# Swaps in a minibinder against a HAD hydrolase

The binder covers an exposed strand near the target's N-terminus, along with a neighbouring helix and loops. The target is a HAD hydrolase (family IA, variant 3) from Pseudoramibacter alactolyticus, and the binder is a 94-residue minibinder.

Target sequence: MCTKRRFGRIFSPYYEALGHLPLKPGAAEILSFLKQRNVKIALATSTRAALAQRELADAGIDGYFDIVVGGDMIARSKPAPDIFLSAAKAVQLPPSGCYIIEDSYNGIRAAASANARPIMVPDQVAPDGEMENLAEQILPNLFETRAYLEKQI

Starting binder: SSNYDMRYTPLGPNEGAFIVKNGNHIIDVFWDLKEDGDDKWLEFLFIDARNPVDQVILEIEVTDEIEAMSADELEEFMRSEITAAIDEQFPDFQ

Modelled complex:
């Protein structure tokens, strides 16, 4: 039997914000903002998905996330793009339309490798020249990150 | 037929992502195996970075021939089908 093919079309006007598990100041505010704008929200974490979901529920913020991708769901960890490509696939969005909020060098490398839009929010390690080249923005905290996204979305 | 620059990332045994490039033009292609009762098909979602709101789905019935393919054979089959679909559905993709 020859290959049977069926084509269809989908319209998908939403952007996605992907990021680190947000226990940081400004997290609730940026999540609320994204939800108000109907932006799909994913958590992409090296932690196992079941544990991450329990941590979100314990923090009372699980309702913001459309999908959780854990380290147990991917073959290669950051800086490989796998976790972010898996998240984008799950919400059916192009990686190039997805902002990825990350605090680590390997997270920014993974986001860039996925052809996504990396926003670096440094925590313990100052950004270097590589991070300045790879990140769309380097912002000091999640409050400034929300202010930036308010202008973009 | 065209030879596009395709990078493949397997995301699991029955799913993956292709990044298809022609210069600065990118089409992301996600695939997975779908089942509904006795029906099995490969589902491909094409997202053109220049027009990401208008997405194309390709469905290919899983035949006995496809089921018998090795992982490498299946990847080659998918690359061929993706190329053909892009040529048909994305005429402005050089």
């Amino acid at each position: 039997m020859c290959t049977k093919r069926r084509f269809g079309r989908i319209f998908s006007p939403y952007y996605e914000a992907l990021g680190h598990l947000p226990l940081k100041p400004g997290a609730a505010e940026i999540l609320s903002f994204l939800k108000q704008r109907n932006v799909k929200i994913a958590l992409a974490t090296s932690t196992r998905a079941a544990l991450a979901q329990r941590e979100l529920a314990d923090a009372g913020i699980d309702g913001y996330f459309d999908i959780v991708v854990g380290g147990d769901m991917i073959a290669r960890s950051k800086p490989a793009p796998d976790i972010f490509l898996s998240a984008a696939k799950a919400v059916q969005l192009p990686p190039s339309g997805c902002y990825i909020i990350e605090d680590s060098y390997n997270g920014i490398r993974a986001a860039a490798s996925a052809n996504a839009r990396p926003i670096m929010v440094p925590d313990q390690v100052a950004p270097d020249g590589e991070m300045e080249n790879l990140a769309e923005q380097i912002l000091p905290n999640l409050f400034e990150t929300r202010a930036y996204l308010e202008k973009q979305i | 037929s065209s030879n596009y620059d395709m990078r493949y990332t397997p995301l699991g045994p029955n799913e993956g992502a292709f990044i298809v490039k022609n210069g600065n033009h990118i089409i992301d292609v996600f695939w997975d195996l779908k089942e509904d009762g006795d029906d099995k098909w490969l589902e491909f979602l094409f997202i053109d970075a220049r027009n990401p709101v208008d997405q194309v789905i390709l469905e290919i019935e899983v035949t006995d021939e496809i089921e018998a393919m090795s992982a490498d054979e299946l990847e080659e089959f998918m690359r061929s089908e993706i190329t053909a679909a892009i040529d048909e559905q994305f005429p402005d993709f050089q």

All structures and effects on binding here are computed predictions, not measurements. Residues belong to the binder unless marked as the target's. Each variant is built on, and compared with, the best design so far, and only improvements carry forward.

## 1. Thr9 to Asn, Phe30 to Ser

Is this variant going to bind worse? Yes, it is predicted to. Thr9 originally rests against target Asp82 and Leu85, and Phe30 against target Ala88, Lys89 and Pro95. The variant cannot be placed reliably, perhaps because the more polar replacements cover this patch poorly.

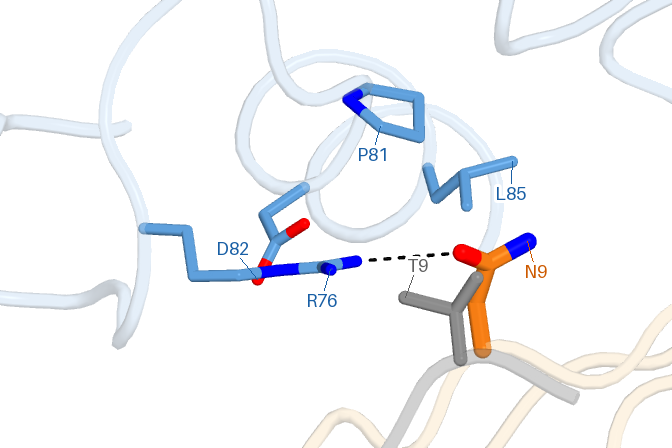
Thr9 to Asn is shown with the old side chain gray, the new one orange, and target Arg76, Pro81, Asp82 and Leu85 blue. Here and below, any dashes link polar atoms that lie close in one sampled model; only those that persist from model to model count as bonds in the text.

## 2. Glu15 to Met, Leu45 to Ala, Leu58 to Phe

What is the call: keep, cut or indifferent? Cut, as predicted binding worsens. Glu15 starts in a salt bridge with target Lys89, Leu45 touches target Gln92, and Leu58 meets target Arg5 and Phe7. No dependable pose emerges, so lost charge and altered packing both remain possible causes.

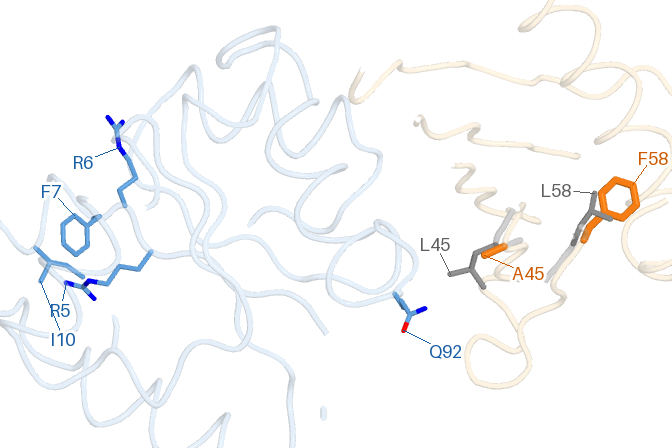
Leu58 to Phe and Leu45 to Ala appear with target Arg5, Phe7 and Gln92.

## 3. Ala17 to Leu, Glu59 to Ala, Ala85 to Thr

What do these swaps do to affinity? They lower it in the prediction. Ala17 and Ala85 sit against target Leu85 and Phe7 respectively, while Glu59 holds target Arg6 by a backbone hydrogen bond and a salt bridge. The new placement is uncertain, but alanine cannot make that bridge, and the larger side chains may crowd their neighbours.

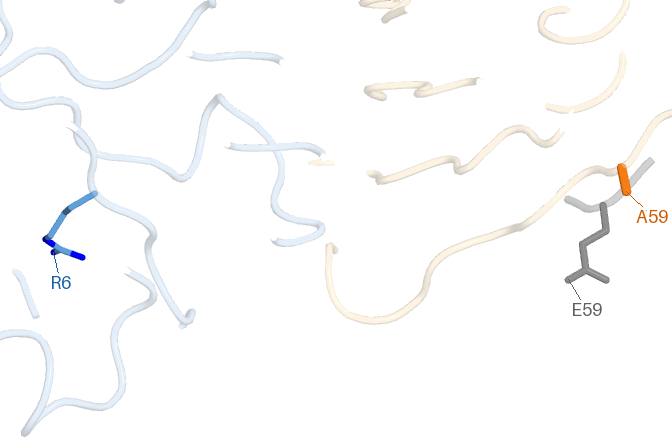
Glu59 to Ala appears beside target Arg6.

## 4. Val53 to Ile, Leu58 to Val

What would you expect this pair to do to binding? Probably strengthen it, according to the prediction. Loop residue Val53 contacts target Ser12 and hydrogen-bonds to its backbone, whereas Ile53 only grazes target Ile10. Val58 gives up target Arg5 and Phe7, and the binder's fifth strand loses backbone bonds to target Arg6, Gly8 and Ile10. These losses do not explain the gain, but this becomes the best design so far.

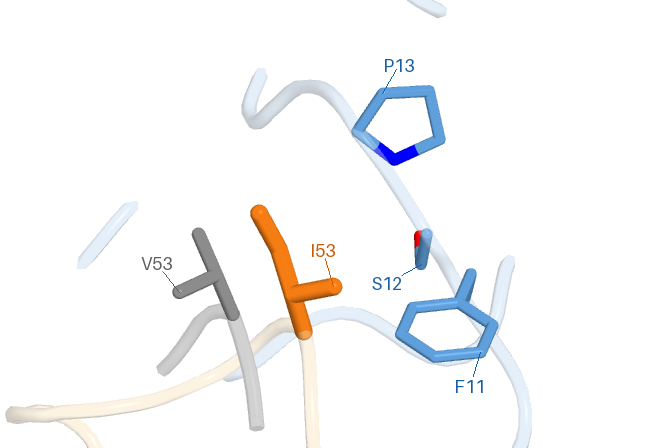
Val53 to Ile appears with target Phe11, Ser12 and Pro13.

## 5. Ala17 to Tyr, Ile66 to Met

Do these swaps disrupt association? No, modelled association is about the same. On the second strand, Ala17 only brushes target Leu85, while tyrosine lies against both it and target Pro95. Loop position 66 has no lasting contact either way. The binder shifts, bringing Ile19 to target Asn115 but breaking Arg7's hydrogen bond to target Ser113, so gains and losses may cancel.

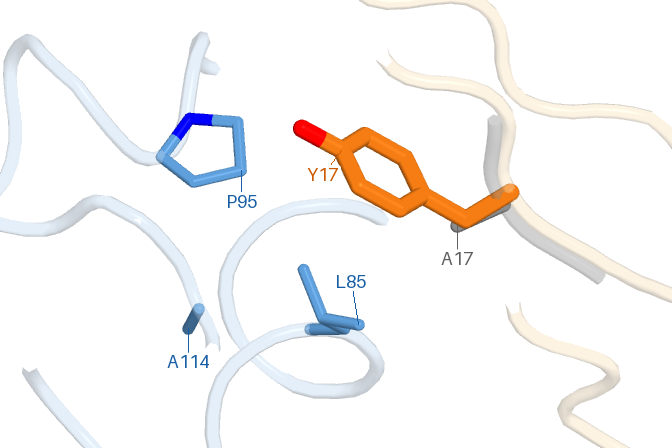
Ala17 to Tyr appears with target Leu85, Pro95 and Ala114.

## 6. Asp54 to Glu, Val58 to Leu, Glu61 to Asp

Is this set affinity-enhancing, affinity-reducing or neutral? It is predicted to be strongly enhancing. Asp54 has no stable partner, but the longer glutamate forms a salt bridge with target Arg9. Restored Leu58 regains target Arg5 and Phe7, and position 61 trades a glancing touch on target Cys2 for a backbone bond with target Lys4.

Ile53 and Gln55 also gain backbone bonds to target Ser12 and Ile10, and Ile53 reaches target Tyr15, though Phe30 leaves target Pro95. Fuller pairing between the strands plausibly explains the gain. All three swaps carry forward, with none individually credited.

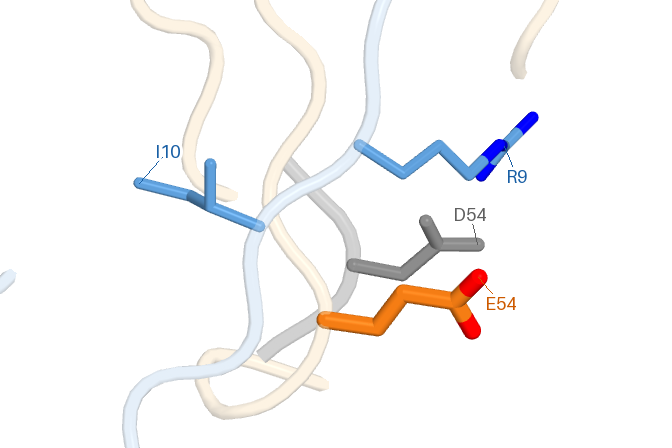
Asp54 to Glu appears with target Arg9 and Ile10.

## 7. Glu15 to Arg, Ile53 to Phe

Will this variant bind worse? Yes, far worse in the prediction. Arginine puts a positive charge where Glu15 pairs with target Lys89, and phenylalanine may be too bulky for Ile53's place against target Ser12 and Tyr15. Without a trustworthy pose, both repulsion and crowding are inferences.

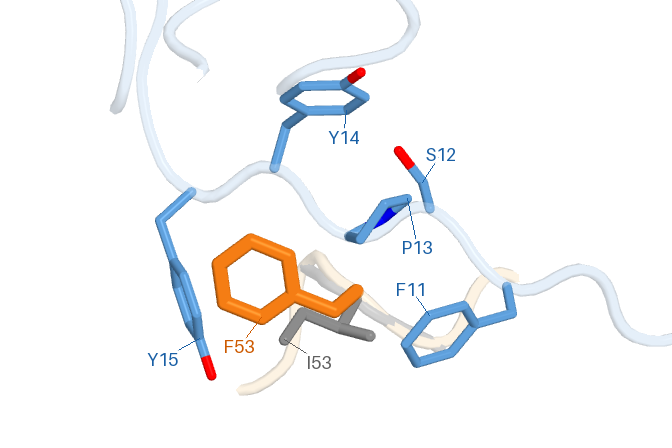
Ile53 to Phe is laid onto the earlier pose, near target Ser12 and Tyr15.

## 8. Asp32 to Asn, Glu59 to Pro

Keep, cut or indifferent? Cut, since computed binding falls sharply. Asp32's salt bridge with target Lys89 becomes a hydrogen bond. Proline, which lacks an amide hydrogen, loses Glu59's backbone bond to target Arg6, and Asp61 and Glu65 release target Lys4. Broken strand pairing is a likely cause.

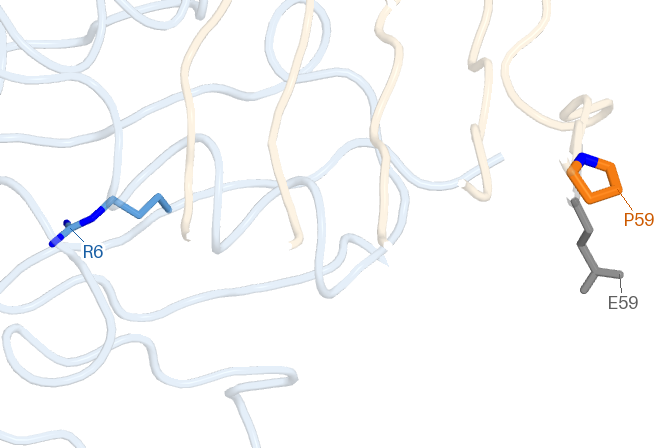
Glu59 to Pro appears beside target Arg6.

## 9. Asp32 to Thr, Ile60 to Val, Asp61 to Leu

What happens to affinity? It is predicted to stay about level. Thr32 also reduces the bridge with target Lys89 to a hydrogen bond, which suggests proline is the larger problem in variant 8. Position 60 still only skims the target. Leu61 keeps the backbone bond to target Lys4 and adds packing there, as does Trp41, possibly offsetting Glu65's lost salt bridge.

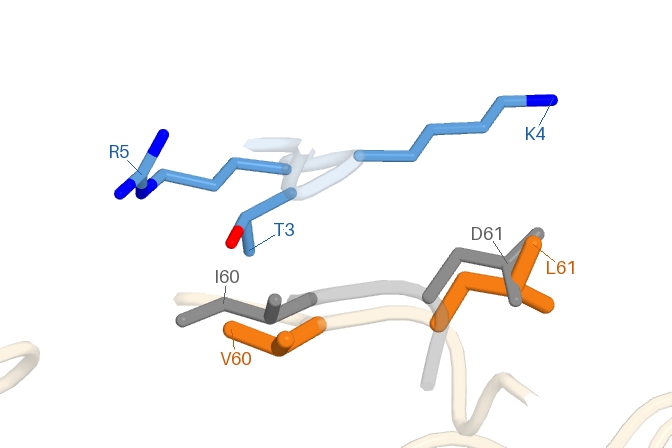
Asp61 to Leu and Ile60 to Val appear with target Thr3, Lys4 and Arg5.

## 10. Asp32 to Gln, Ile57 to Tyr, Glu88 to Ile

How would you expect binding strength to respond? It is predicted to weaken greatly. Beforehand, Asp32 pairs with target Lys89, Glu88 leans on target Phe7, and Ile57 bonds to the backbone of target Gly8 while touching target Ile10. Tyrosine might crowd the paired strands, but the pose is too uncertain to tell.

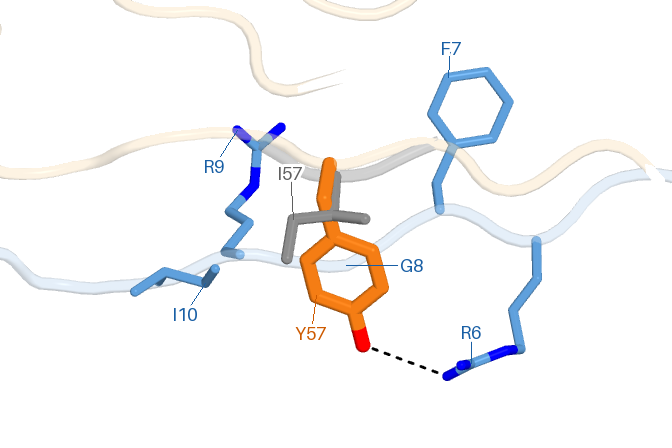
Ile57 to Tyr appears with target Phe7, Gly8 and Ile10.

## 11. Glu54 to Asn, Gln89 to Phe

Does this pair disrupt association? Yes, severely, as modelled. Glu54 forms a salt bridge with target Arg9, while Gln89, on the binder's helix, hydrogen-bonds to that arginine and touches target Phe7. Neither replacement holds a contact. The binder shifts, and Ile53 and Gln55 lose their backbone bonds, suggesting that polar partners for the arginine help align the strands.

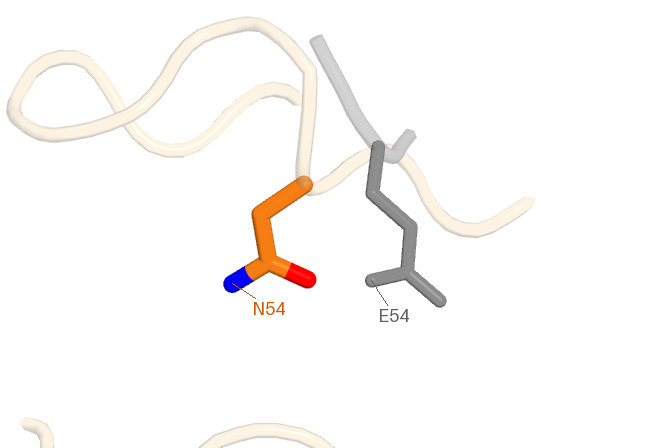
Glu54 to Asn is shown with the old binder laid onto the new pose and no target residue near enough to draw.

## 12. Arg7 to Leu, Glu59 to Gln

Are these swaps enhancing, reducing or neutral? They greatly reduce predicted affinity. Leucine cannot reproduce Arg7's side-chain hydrogen bond to the backbone of target Ser113. Glutamine could keep Glu59's backbone bond but removes a negative charge near target Arg6. Either may matter, and the complex has no reliable arrangement to inspect.

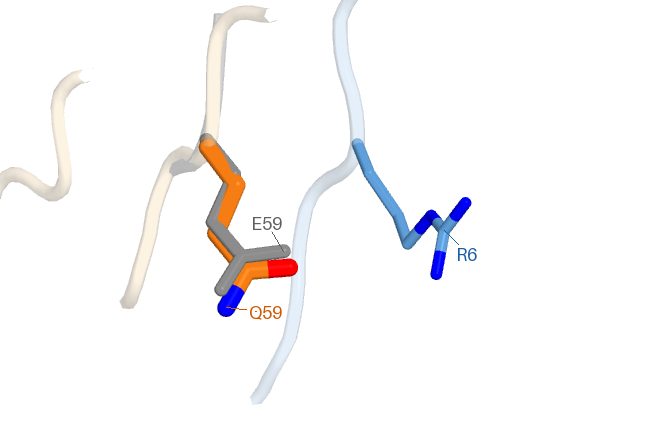
Glu59 to Gln appears beside target Arg6.

## 13. Ile53 to Gln, Leu58 to Tyr

Is this variant going to bind worse? Yes, it is expected to bind much worse. Ile53 fits against target Ser12 and Tyr15, and Leu58 against target Arg5 and Phe7. The variant finds no convincing placement, perhaps because these sites suit compact aliphatic groups better than longer, more polar ones.

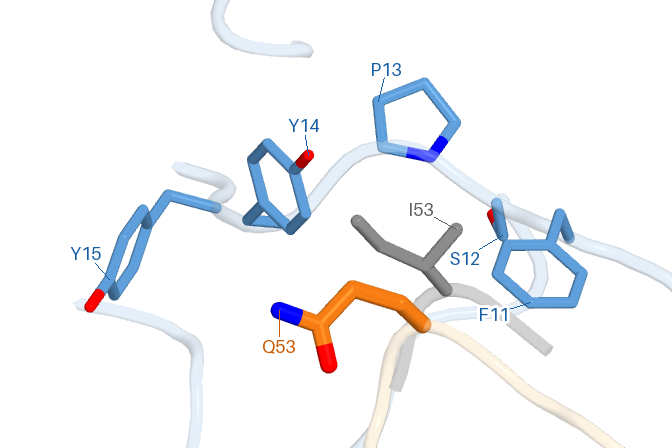
Ile53 to Gln appears with target Ser12, Pro13 and Tyr15.

## 14. Glu59 to Gln, Glu81 to Asp, Glu88 to Gln

Should these be kept or cut, or does it not matter? Cut them, because modelled binding drops steeply. Position 59 loses its backbone bond to target Arg6. On the helix, the shorter Asp81 loses the bridge to target Arg5, and Gln88 leaves target Phe7. Though conservative, the swaps together appear to loosen the hold on this basic strand.

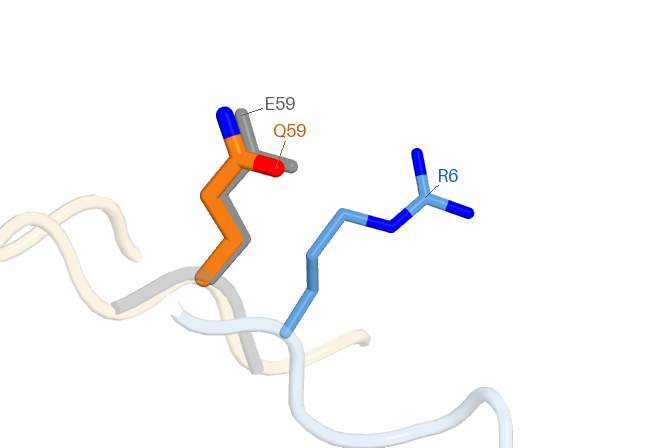
Glu59 to Gln is drawn with target Arg6.

## 15. Ile47 to Thr, Gln55 to Trp, Glu81 to Gly

What does this set do to affinity? It lowers computed affinity by a wide margin. Ile47 covers target Gln92, Leu93 and Pro94, but threonine retains only the proline. Trp55 spreads over that patch and keeps its backbone bond to target Ile10, yet loses Gln55's hydrogen bond to target Gln92. Gly81 cannot bridge to target Arg5 and may destabilise the helix. The added packing apparently fails to compensate.

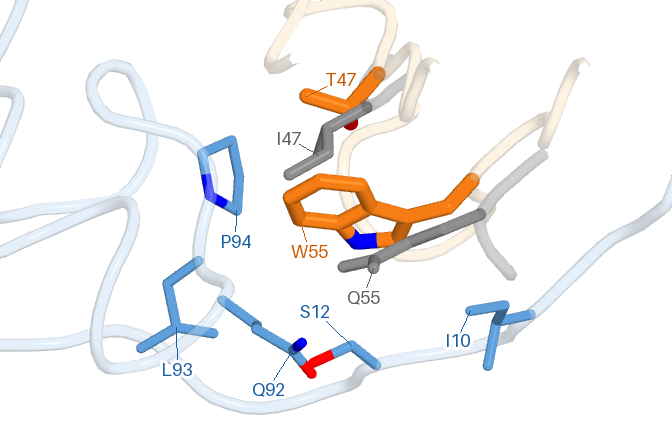
Gln55 to Trp and Ile47 to Thr appear with target Ile10, Gln92, Leu93 and Pro94.

## What the target wants

The best design overall is variant 6, predicted to bind far better than the start. It carries Val53 to Ile, Asp54 to Glu and Glu61 to Asp, with Leu58 restored.

Final binder: SSNYDMRYTPLGPNEGAFIVKNGNHIIDVFWDLKEDGDDKWLEFLFIDARNPIEQVILEIDVTDEIEAMSADELEEFMRSEITAAIDEQFPDFQ

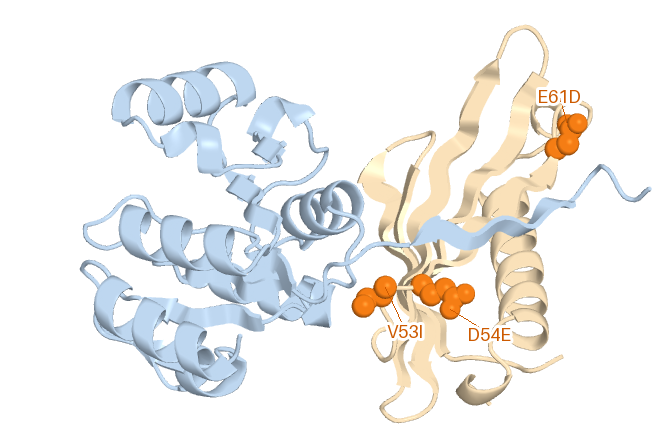
The final complex shows the target in pale blue and the binder in pale orange, with changed side chains as orange spheres.

The predictions favor a binder strand paired with the target's stretch from Lys4 to Ser12, through the backbones of positions 53, 55, 57, 59 and 61. They favor aliphatic side chains at 53, 57 and 58, glutamates at 54, 59 and 81 near the target's arginines, and hydrogen-bonding side chains at 7, 55 and 89. Nonpolar Phe30 and Ile47 cover the adjoining target helix and loop, and Glu15 pairs with target Lys89. Positions 32, 60 and 61 appear to allow some variety.

Because every variant combines swaps, these individual preferences are inferred. On that basis, the predictions favor avoiding proline in the pairing strand, aromatic bulk at 53, 55, 57 or 58, and shortened or neutralised acids facing the target's arginines.